# Side-chain variants of a minibinder against a Faecalibaculum L7Ae-family protein

Our target was a ribosomal protein L7Ae/L30e/S12e/Gadd45 domain-containing protein from Faecalibaculum, possibly just one domain of it.

Target sequence: MTDNRIISLLQLAMAAGKTVRGDGLIPAICRGKARLAVLSSETGNNTKKKILDKCRTYSVPVLELDAGEFDRISNRAMKALVVTDAGFAGRIDELRKDR

The site was a largely nonpolar helical surface bordered by charged residues, and facing it was a 94-residue minibinder.

Starting binder: SKKLNDKELRRELYKVLVDIFMNAAKKYPGNRKAVLKEVAKKLNKETKKKIKKKYGVSDKKFKKLMKLAKKFVGRLFKVELGEDEEKVAKYLNN

Folding the sequences together gives this model.
């Protein structure tokens, strides 16, 4: 369903240290460092609500992925990350609009 | 100076490569050939300055890192511009 190029861009962004997850995720959104938030369908309801509320407040676009798609990027326990690089985030936004 | 393990060093290398690529793509929008020429022009100098010199990487290890760098750049061109990874890697080896 999701364009494989989007998954590849997220893998590349992670490899290049252009993502934040875990305890740094919400601070990155609040400090203006997050350019795109990415949520797994397995993100817990409370965590998802908190992230979505912060993204709305700080005008951060959100991409939701199925758990299987998200796991291709990372198989770690936390099921959310933010992209901090405007170039990667912009390309992902372009690709999801091109469909 | 900080010692980095192999995984940390690759991550720092990939950060530099993304910056080189994104700047080149911004400079020459829509022109795959010009982007590749710009990346190739900057690759060795920027990685020597920001990786080899900054982290004290031996010549032997740096040569191995540059093989990884060319593959990673090929992936960037494939994903961002639809270019053939092998063609990019071949160009960068010249």
């Amino acid at each position: 369903m999701t364009d494989n190029r989007i998954i590849s861009l997220l893998q590349l962004a992670m490899a290049a240290g252009k993502t934040v997850r875990g305890d740094g995720l919400i601070p990155a959104i609040c400090r203006g460092k997050a350019r795109l938030a990415v949520l797994s369908s397995e993100t817990g309801n409370n965590t998802k609500k908190k992230i979505l509320d912060k993204c709305r407040t700080y005008s951060v676009p959100v991409l939701e992925l199925d758990a299987g798609e998200f796991d291709r990027i990372s198989n770690r326990a936390m099921k959310a990350l933010v992209v901090t690089d405007a170039g990667f985030a912009g390309r992902i936004d372009e690709l999801r609009k091109d469909r | 100076s900080k010692k980095l393990n192999d995984k940390e060093l690759r991550r720092e290398l990939y950060k530099v490569l993304v910056d080189i690529f994104m700047n080149a793509a911004k400079k020459y929008p829509g022109n795959r050939k010009a982007v590749l020429k710009e990346v190739a022009k900057k690759l060795n100098k920027e990685t020597k300055k920001k990786i080899k010199k900054k982290y004290g990487v031996s010549d032997k290890k740096f040569k191995k890192l540059m093989k990884l760098a060319k593959k990673f750049v090929g992936r960037l061109f494939k994903v961002e511009l639809g270019e053939d990874e092998e063609k990019v890697a071949k160009y960068l080896n010249n």

On the target, Leu9, Leu12, Ala15 and Ala16 lay along one helical stretch, and Gly87, Phe88 and Arg91 along another, with Gly17, Lys18 and Asp85 in loops. The binder met them with its first and third helices.

Every structure and outcome here was computed rather than measured. Each trial made one mutation in the best design so far, which we will call the parent.

## Trial 1: E80D

In the E80D variant, predicted recognition of the target was far poorer. Glu80, on the binder's third helix, had rested against the target's Leu9 and Arg91, forming a salt bridge with the arginine. Aspartate kept the charge but was one carbon shorter, so reach may have mattered, although the variant could not be placed reliably.

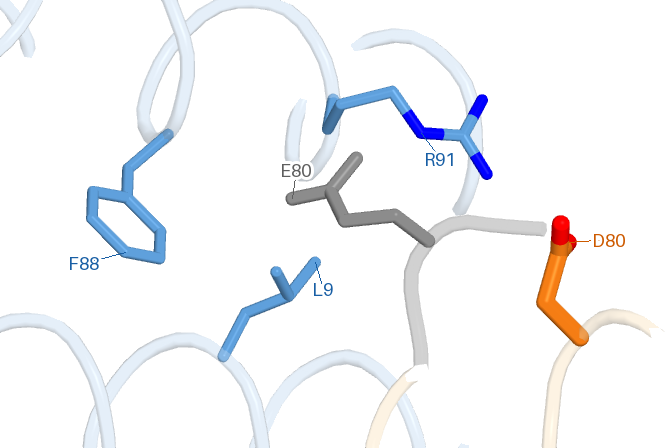
E80D laid onto the parent's pose, with the old side chain gray, the new one orange, and target Leu9, Phe88 and Arg91 blue. Here and below, any dashes link polar atoms that lie close in one sampled model; the text follows the consensus of the predictions, so the two can differ.

## Trial 2: V79F

The binder bearing V79F was predicted to stick less well than the parent. Val79, also on the third helix, had nestled among the target's Ser8, Leu9 and Leu12. Phenylalanine gave no dependable arrangement, perhaps because its ring was too large for that space.

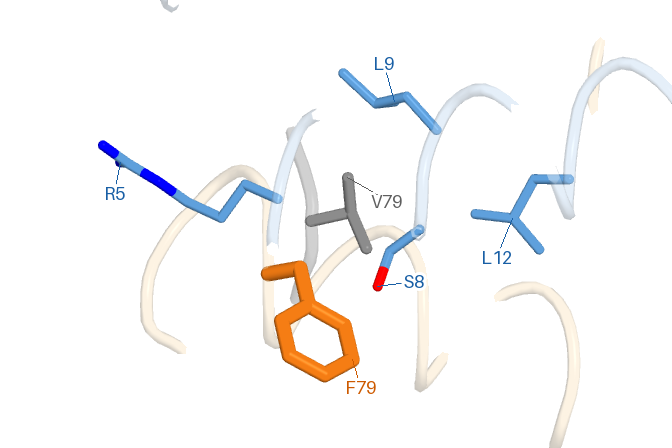
V79F with target Arg5, Ser8, Leu9 and Leu12.

## Trial 3: R11L

R11L yielded a looser binder in the prediction. Arg11, on the binder's first helix, had touched the target's Gly17 and hydrogen-bonded to the backbone of its Met14. A leucine side chain could not form that bond, but the variant's placement was too uncertain to establish a cause.

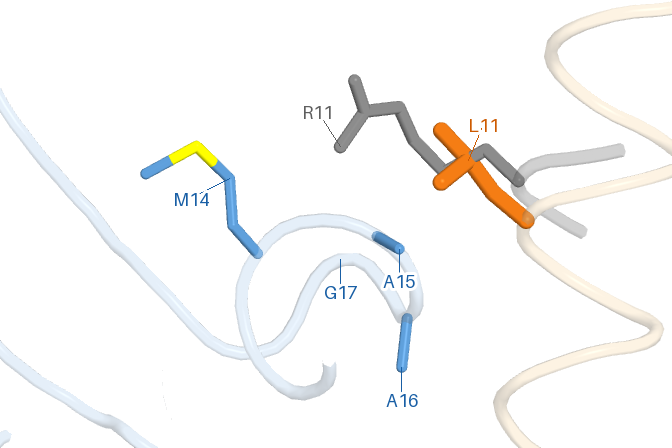
R11L with target Met14, Ala15, Ala16 and Gly17.

## Trial 4: R11K

R11K was likely a wash, and the parent stayed. Lysine preserved the positive charge and the contact with target Gly17 while giving up the hydrogen bond to target Met14. That bond, it seemed, was dispensable.

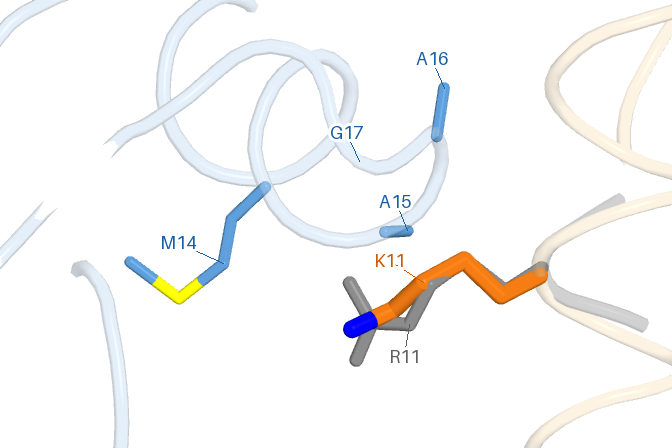
R11K beside target Met14 through Gly17.

## Trial 5: K15S

Against the parent, K15S was predicted to make a far better binder. Lys15, on the binder's first helix, had leaned on target Gly17, whereas serine hydrogen-bonded to target Lys18. A small, neutral hydroxyl plausibly suited that positively charged neighbor better than another lysine did. K15S was carried forward.

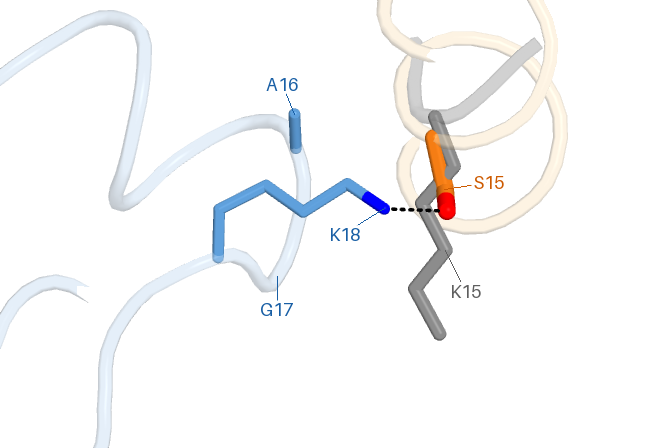
K15S with target Ala16, Gly17 and Lys18.

## Trial 6: S15D

The S15D variant brought a large loss of predicted affinity. You might have expected aspartate to turn serine's hydrogen bond with target Lys18 into a salt bridge, but no trustworthy complex emerged. Opposite charge was apparently not enough, perhaps because a carboxylate is costly to strip of water.

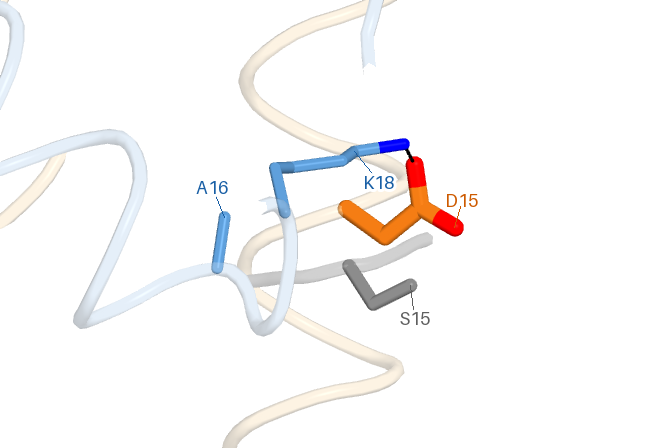
S15D with target Ala16 and Lys18.

## Trial 7: K48R

With K48R, modelled recognition of the target was poorer. This position lay on the binder's second helix, where neither lysine nor arginine kept up any contact with the target. The contacts did not explain the result.

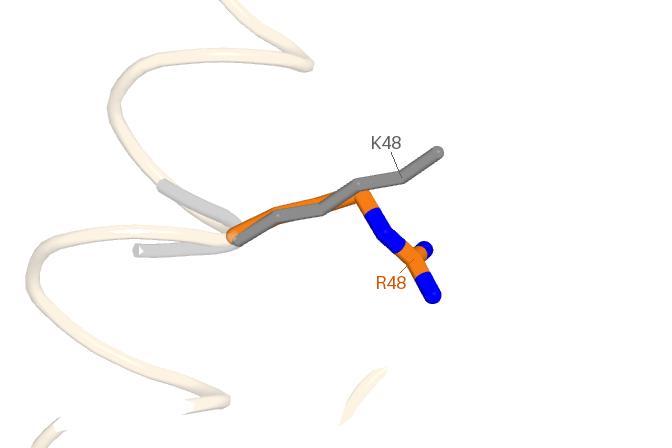
K48R, with no target residue near enough to draw.

## Trial 8: E80M

The binder bearing E80M was expected to stick better than the parent. In that parent, Glu80 had lain against target Leu9 and Arg91, with a backbone hydrogen bond to the latter. Methionine kept all of this and also reached target Phe88. Elsewhere, binder Lys7 no longer sat near the like-charged target Arg76.

Taken with the aspartate result, this suggested that the position rewarded length and nonpolar packing more than negative charge. E80M joined K15S in the parent.

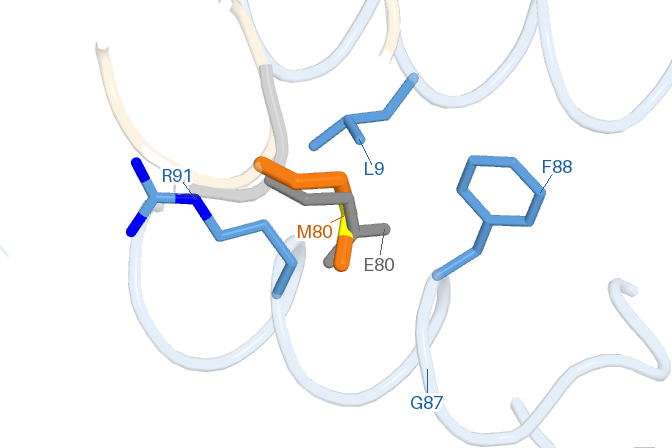
E80M with target Leu9, Gly87, Phe88 and Arg91.

## Trial 9: Y14F

Y14F yielded a binder computed to be about equivalent to the parent, and it was not kept. On the binder's first helix, either ring lay over target Ala15 and Ala16. The tyrosine hydroxyl appeared to add little against those methyl groups.

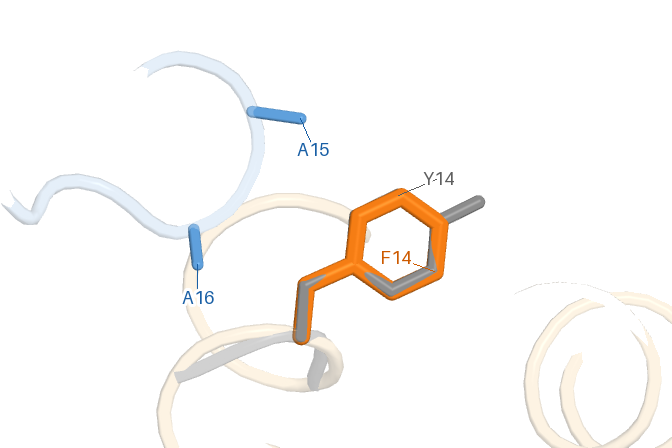
Y14F with target Ala15 and Ala16.

## Trial 10: L76A

L76A was likely a major setback. Leu76, on the binder's third helix, had pressed against target Phe88, while alanine lost that contact and only grazed target Leu12. Shortening the side chain probably left a gap in the hydrophobic packing.

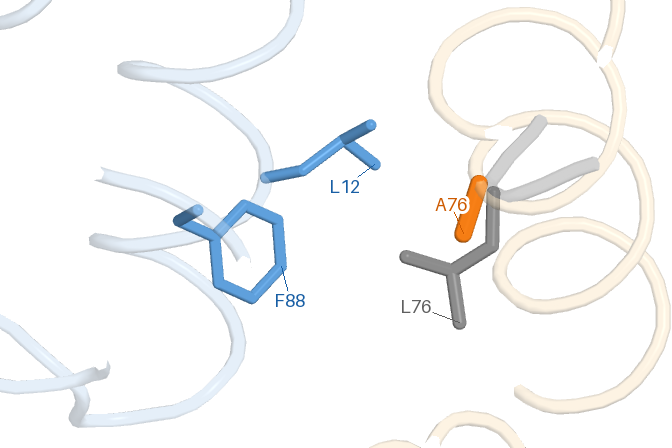
L76A with target Leu12 and Phe88.

## Trial 11: V18L

V18L was predicted to leave the binder poorer than the parent. Like valine, leucine at this first-helix position touched target Lys18 and Phe88. But consider its neighbors: binder Ser15 and Asp19 lost their hydrogen bond and salt bridge to target Lys18, and binder Met22 came off target Phe88. The extra bulk seemed to disturb the surrounding fit.

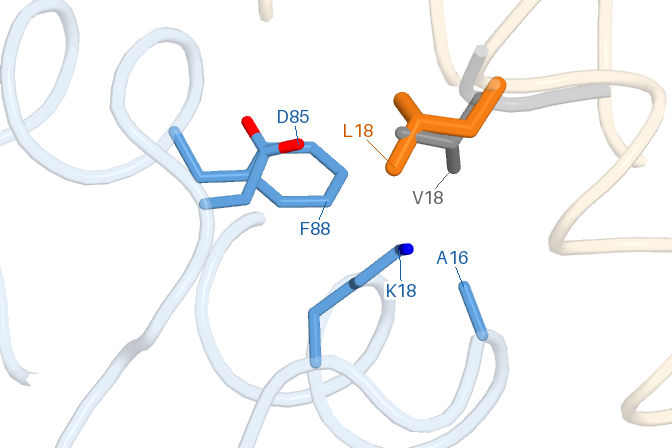
V18L with target Ala16, Lys18, Asp85 and Phe88.

## Trial 12: R11V

The R11V variant came out about level in predicted affinity and was not adopted. By now, binder Arg11 simply rested on target Gly17, and valine only brushed target Ala15, Ala16 and Gly17. This parent evidently needed little from the position, though that left leucine's earlier cost unexplained.

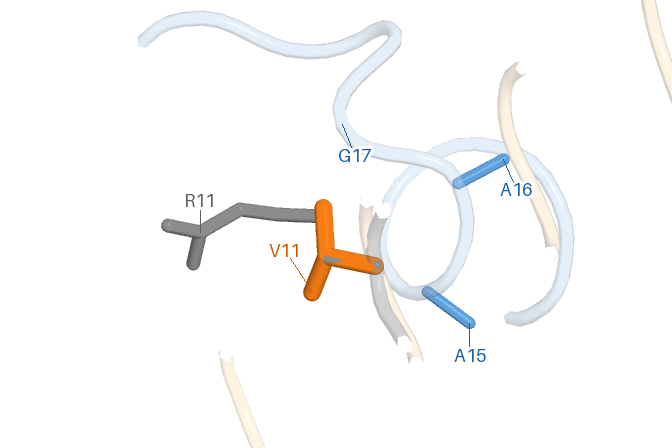
R11V with target Ala15, Ala16 and Gly17.

## Trial 13: Y14A

In the Y14A variant, predicted recognition was essentially intact, and the parent stayed. Tyrosine had covered target Ala15 and Ala16, while alanine reached only Ala16. Together with Y14F, this suggested that even the ring contributed little.

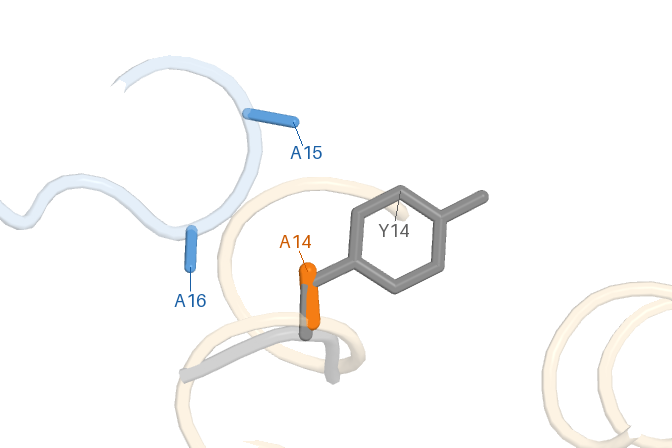
Y14A beside target Ala15 and Ala16.

## Trial 14: S15W

The binder bearing S15W was predicted to stick far worse than the parent. The mutation removed the hydroxyl that bonded to target Lys18, and no reliable binding position was found. Tryptophan was probably too bulky beside the target's loop, where serine, the smallest residue tried, had fared best.

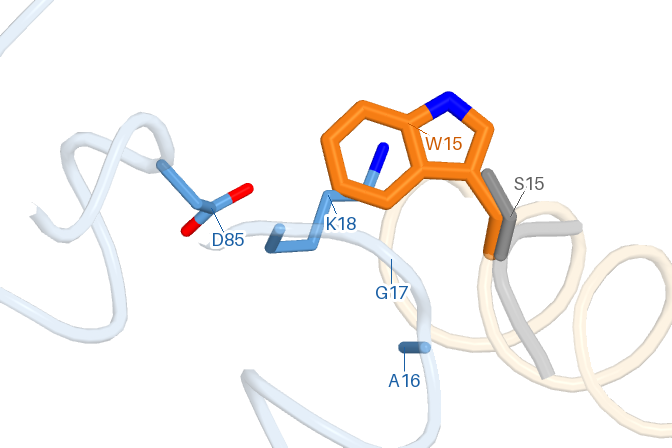
S15W laid onto the parent's pose, with target Ala16, Gly17, Lys18 and Asp85.

## Trial 15: F72L

F72L yielded a looser binder as modelled. Phe72, on the binder's third helix, had sat against target Leu12, which leucine scarcely reached. The hydrogen bond from binder Ser15 to target Lys18 also disappeared, so the ring may have helped seat the binder as a whole.

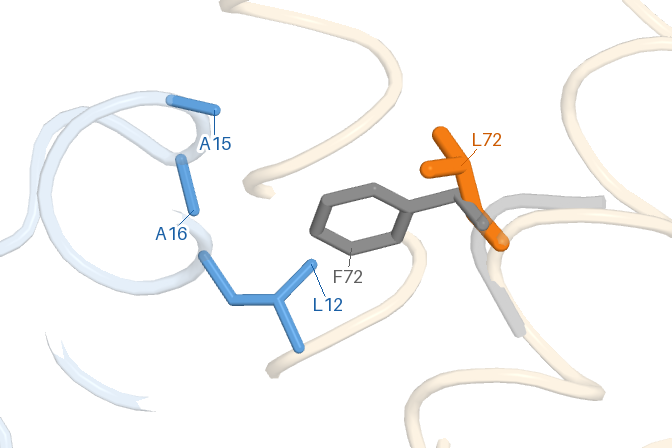
F72L with target Leu12, Ala15 and Ala16.

## Trial 16: F72K

F72K was likely a step backward. Lysine maintained the contact with target Leu12, yet binder Ser15 again lost its bond to target Lys18. Merely touching the leucine seemed insufficient, and a flexible, charged chain was presumably a poor substitute for a broad nonpolar ring.

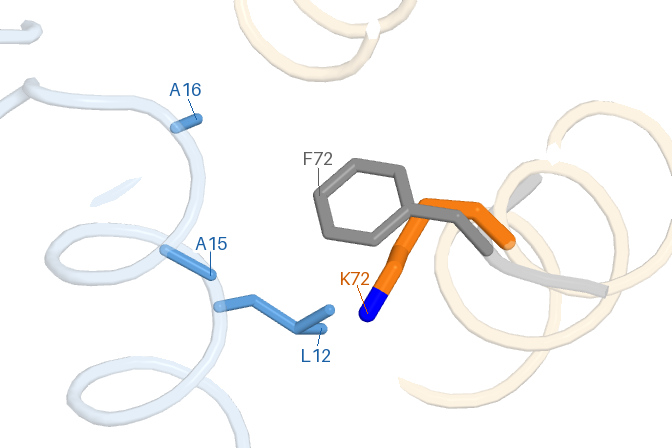
F72K beside target Leu12, Ala15 and Ala16.

## Trial 17: R11Y

Against the parent, R11Y was predicted to give a poorer binder. Tyrosine lay on target Gly17 just as arginine had, so the contacts offered no explanation. With lysine and valine tolerated, but leucine and tyrosine not, neither charge nor size alone accounted for this position.

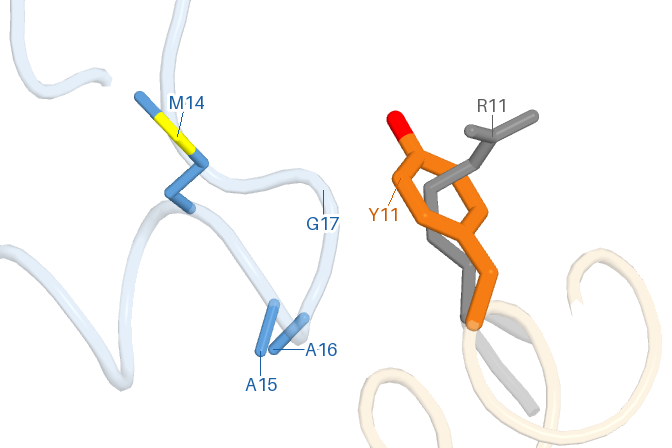
R11Y with target Met14 through Gly17.

## Trial 18: M22R

The M22R variant lost predicted affinity. Met22, on the binder's first helix, had covered target Gly87 and Phe88. Arginine traded that packing for a salt bridge to target Asp85, while bringing its charge close to target Lys18. Binder Met80 also lost touch with target Phe88. Repulsion and lost packing probably outweighed the new bridge.

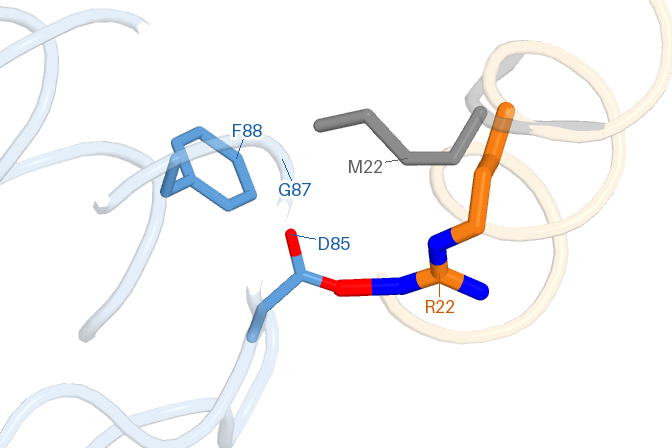
M22R with target Asp85, Gly87 and Phe88.

## Trial 19: M22Y

With M22Y, computed recognition was about unchanged, and the parent stayed. Where methionine had covered target Gly87 and Phe88, tyrosine rested on Asp85 and Gly87 and hydrogen-bonded to Asp85 and the Phe88 backbone. However, target Lys18 lost its packing with binder Val18 and its salt bridge with binder Asp19, and binder Lys7 again neared target Arg76. The gains and losses may have cancelled.

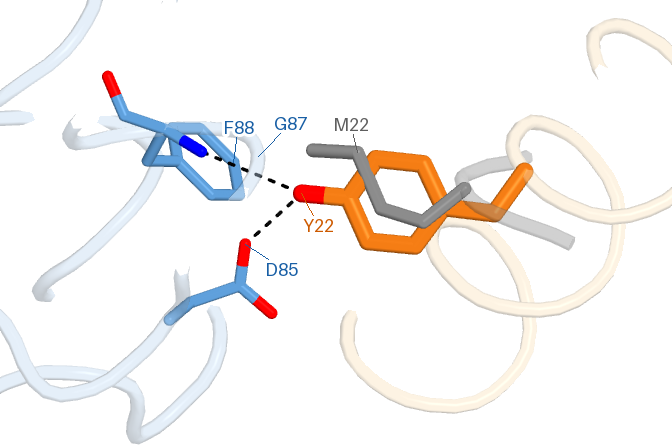
M22Y beside target Asp85, Gly87 and Phe88.

## The best design: K15S and E80M

The best design carried K15S and E80M. It was predicted to bind far better than the start, with a confidently modelled interface.

Final binder: SKKLNDKELRRELYSVLVDIFMNAAKKYPGNRKAVLKEVAKKLNKETKKKIKKKYGVSDKKFKKLMKLAKKFVGRLFKVMLGEDEEKVAKYLNN

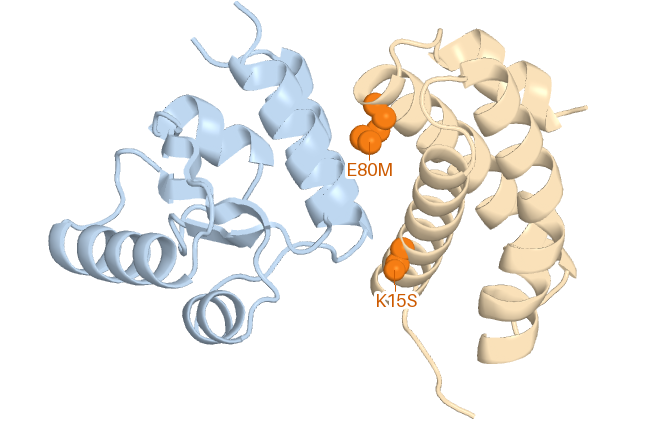
The whole final complex, with the target pale blue, the binder pale orange, and the K15S and E80M side chains as orange spheres.

So what did this target want from a binder? On the third helix, the predictions favored well-fitted nonpolar side chains: Phe72 against target Leu12, Leu76 against target Phe88, a compact Val79 against target Leu9, and a long Met80 spanning target Leu9, Phe88 and Arg91.

On the first helix, they favored a small, neutral hydrogen-bonding residue, Ser15, facing target Lys18, with a compact Val18 alongside. Binder Asp19 paired with that same lysine but was never varied. Binder position 22 accepted methionine or tyrosine, position 14 did without its ring, and position 11 accepted arginine, lysine or valine.

The predictions argued against shortening binder positions 76 or 80, enlarging 18 or 79, placing charge or bulk at 15, swapping the ring at 72 for leucine or lysine, and putting arginine at 22. For less clear reasons, they also disfavored leucine or tyrosine at 11 and arginine at 48.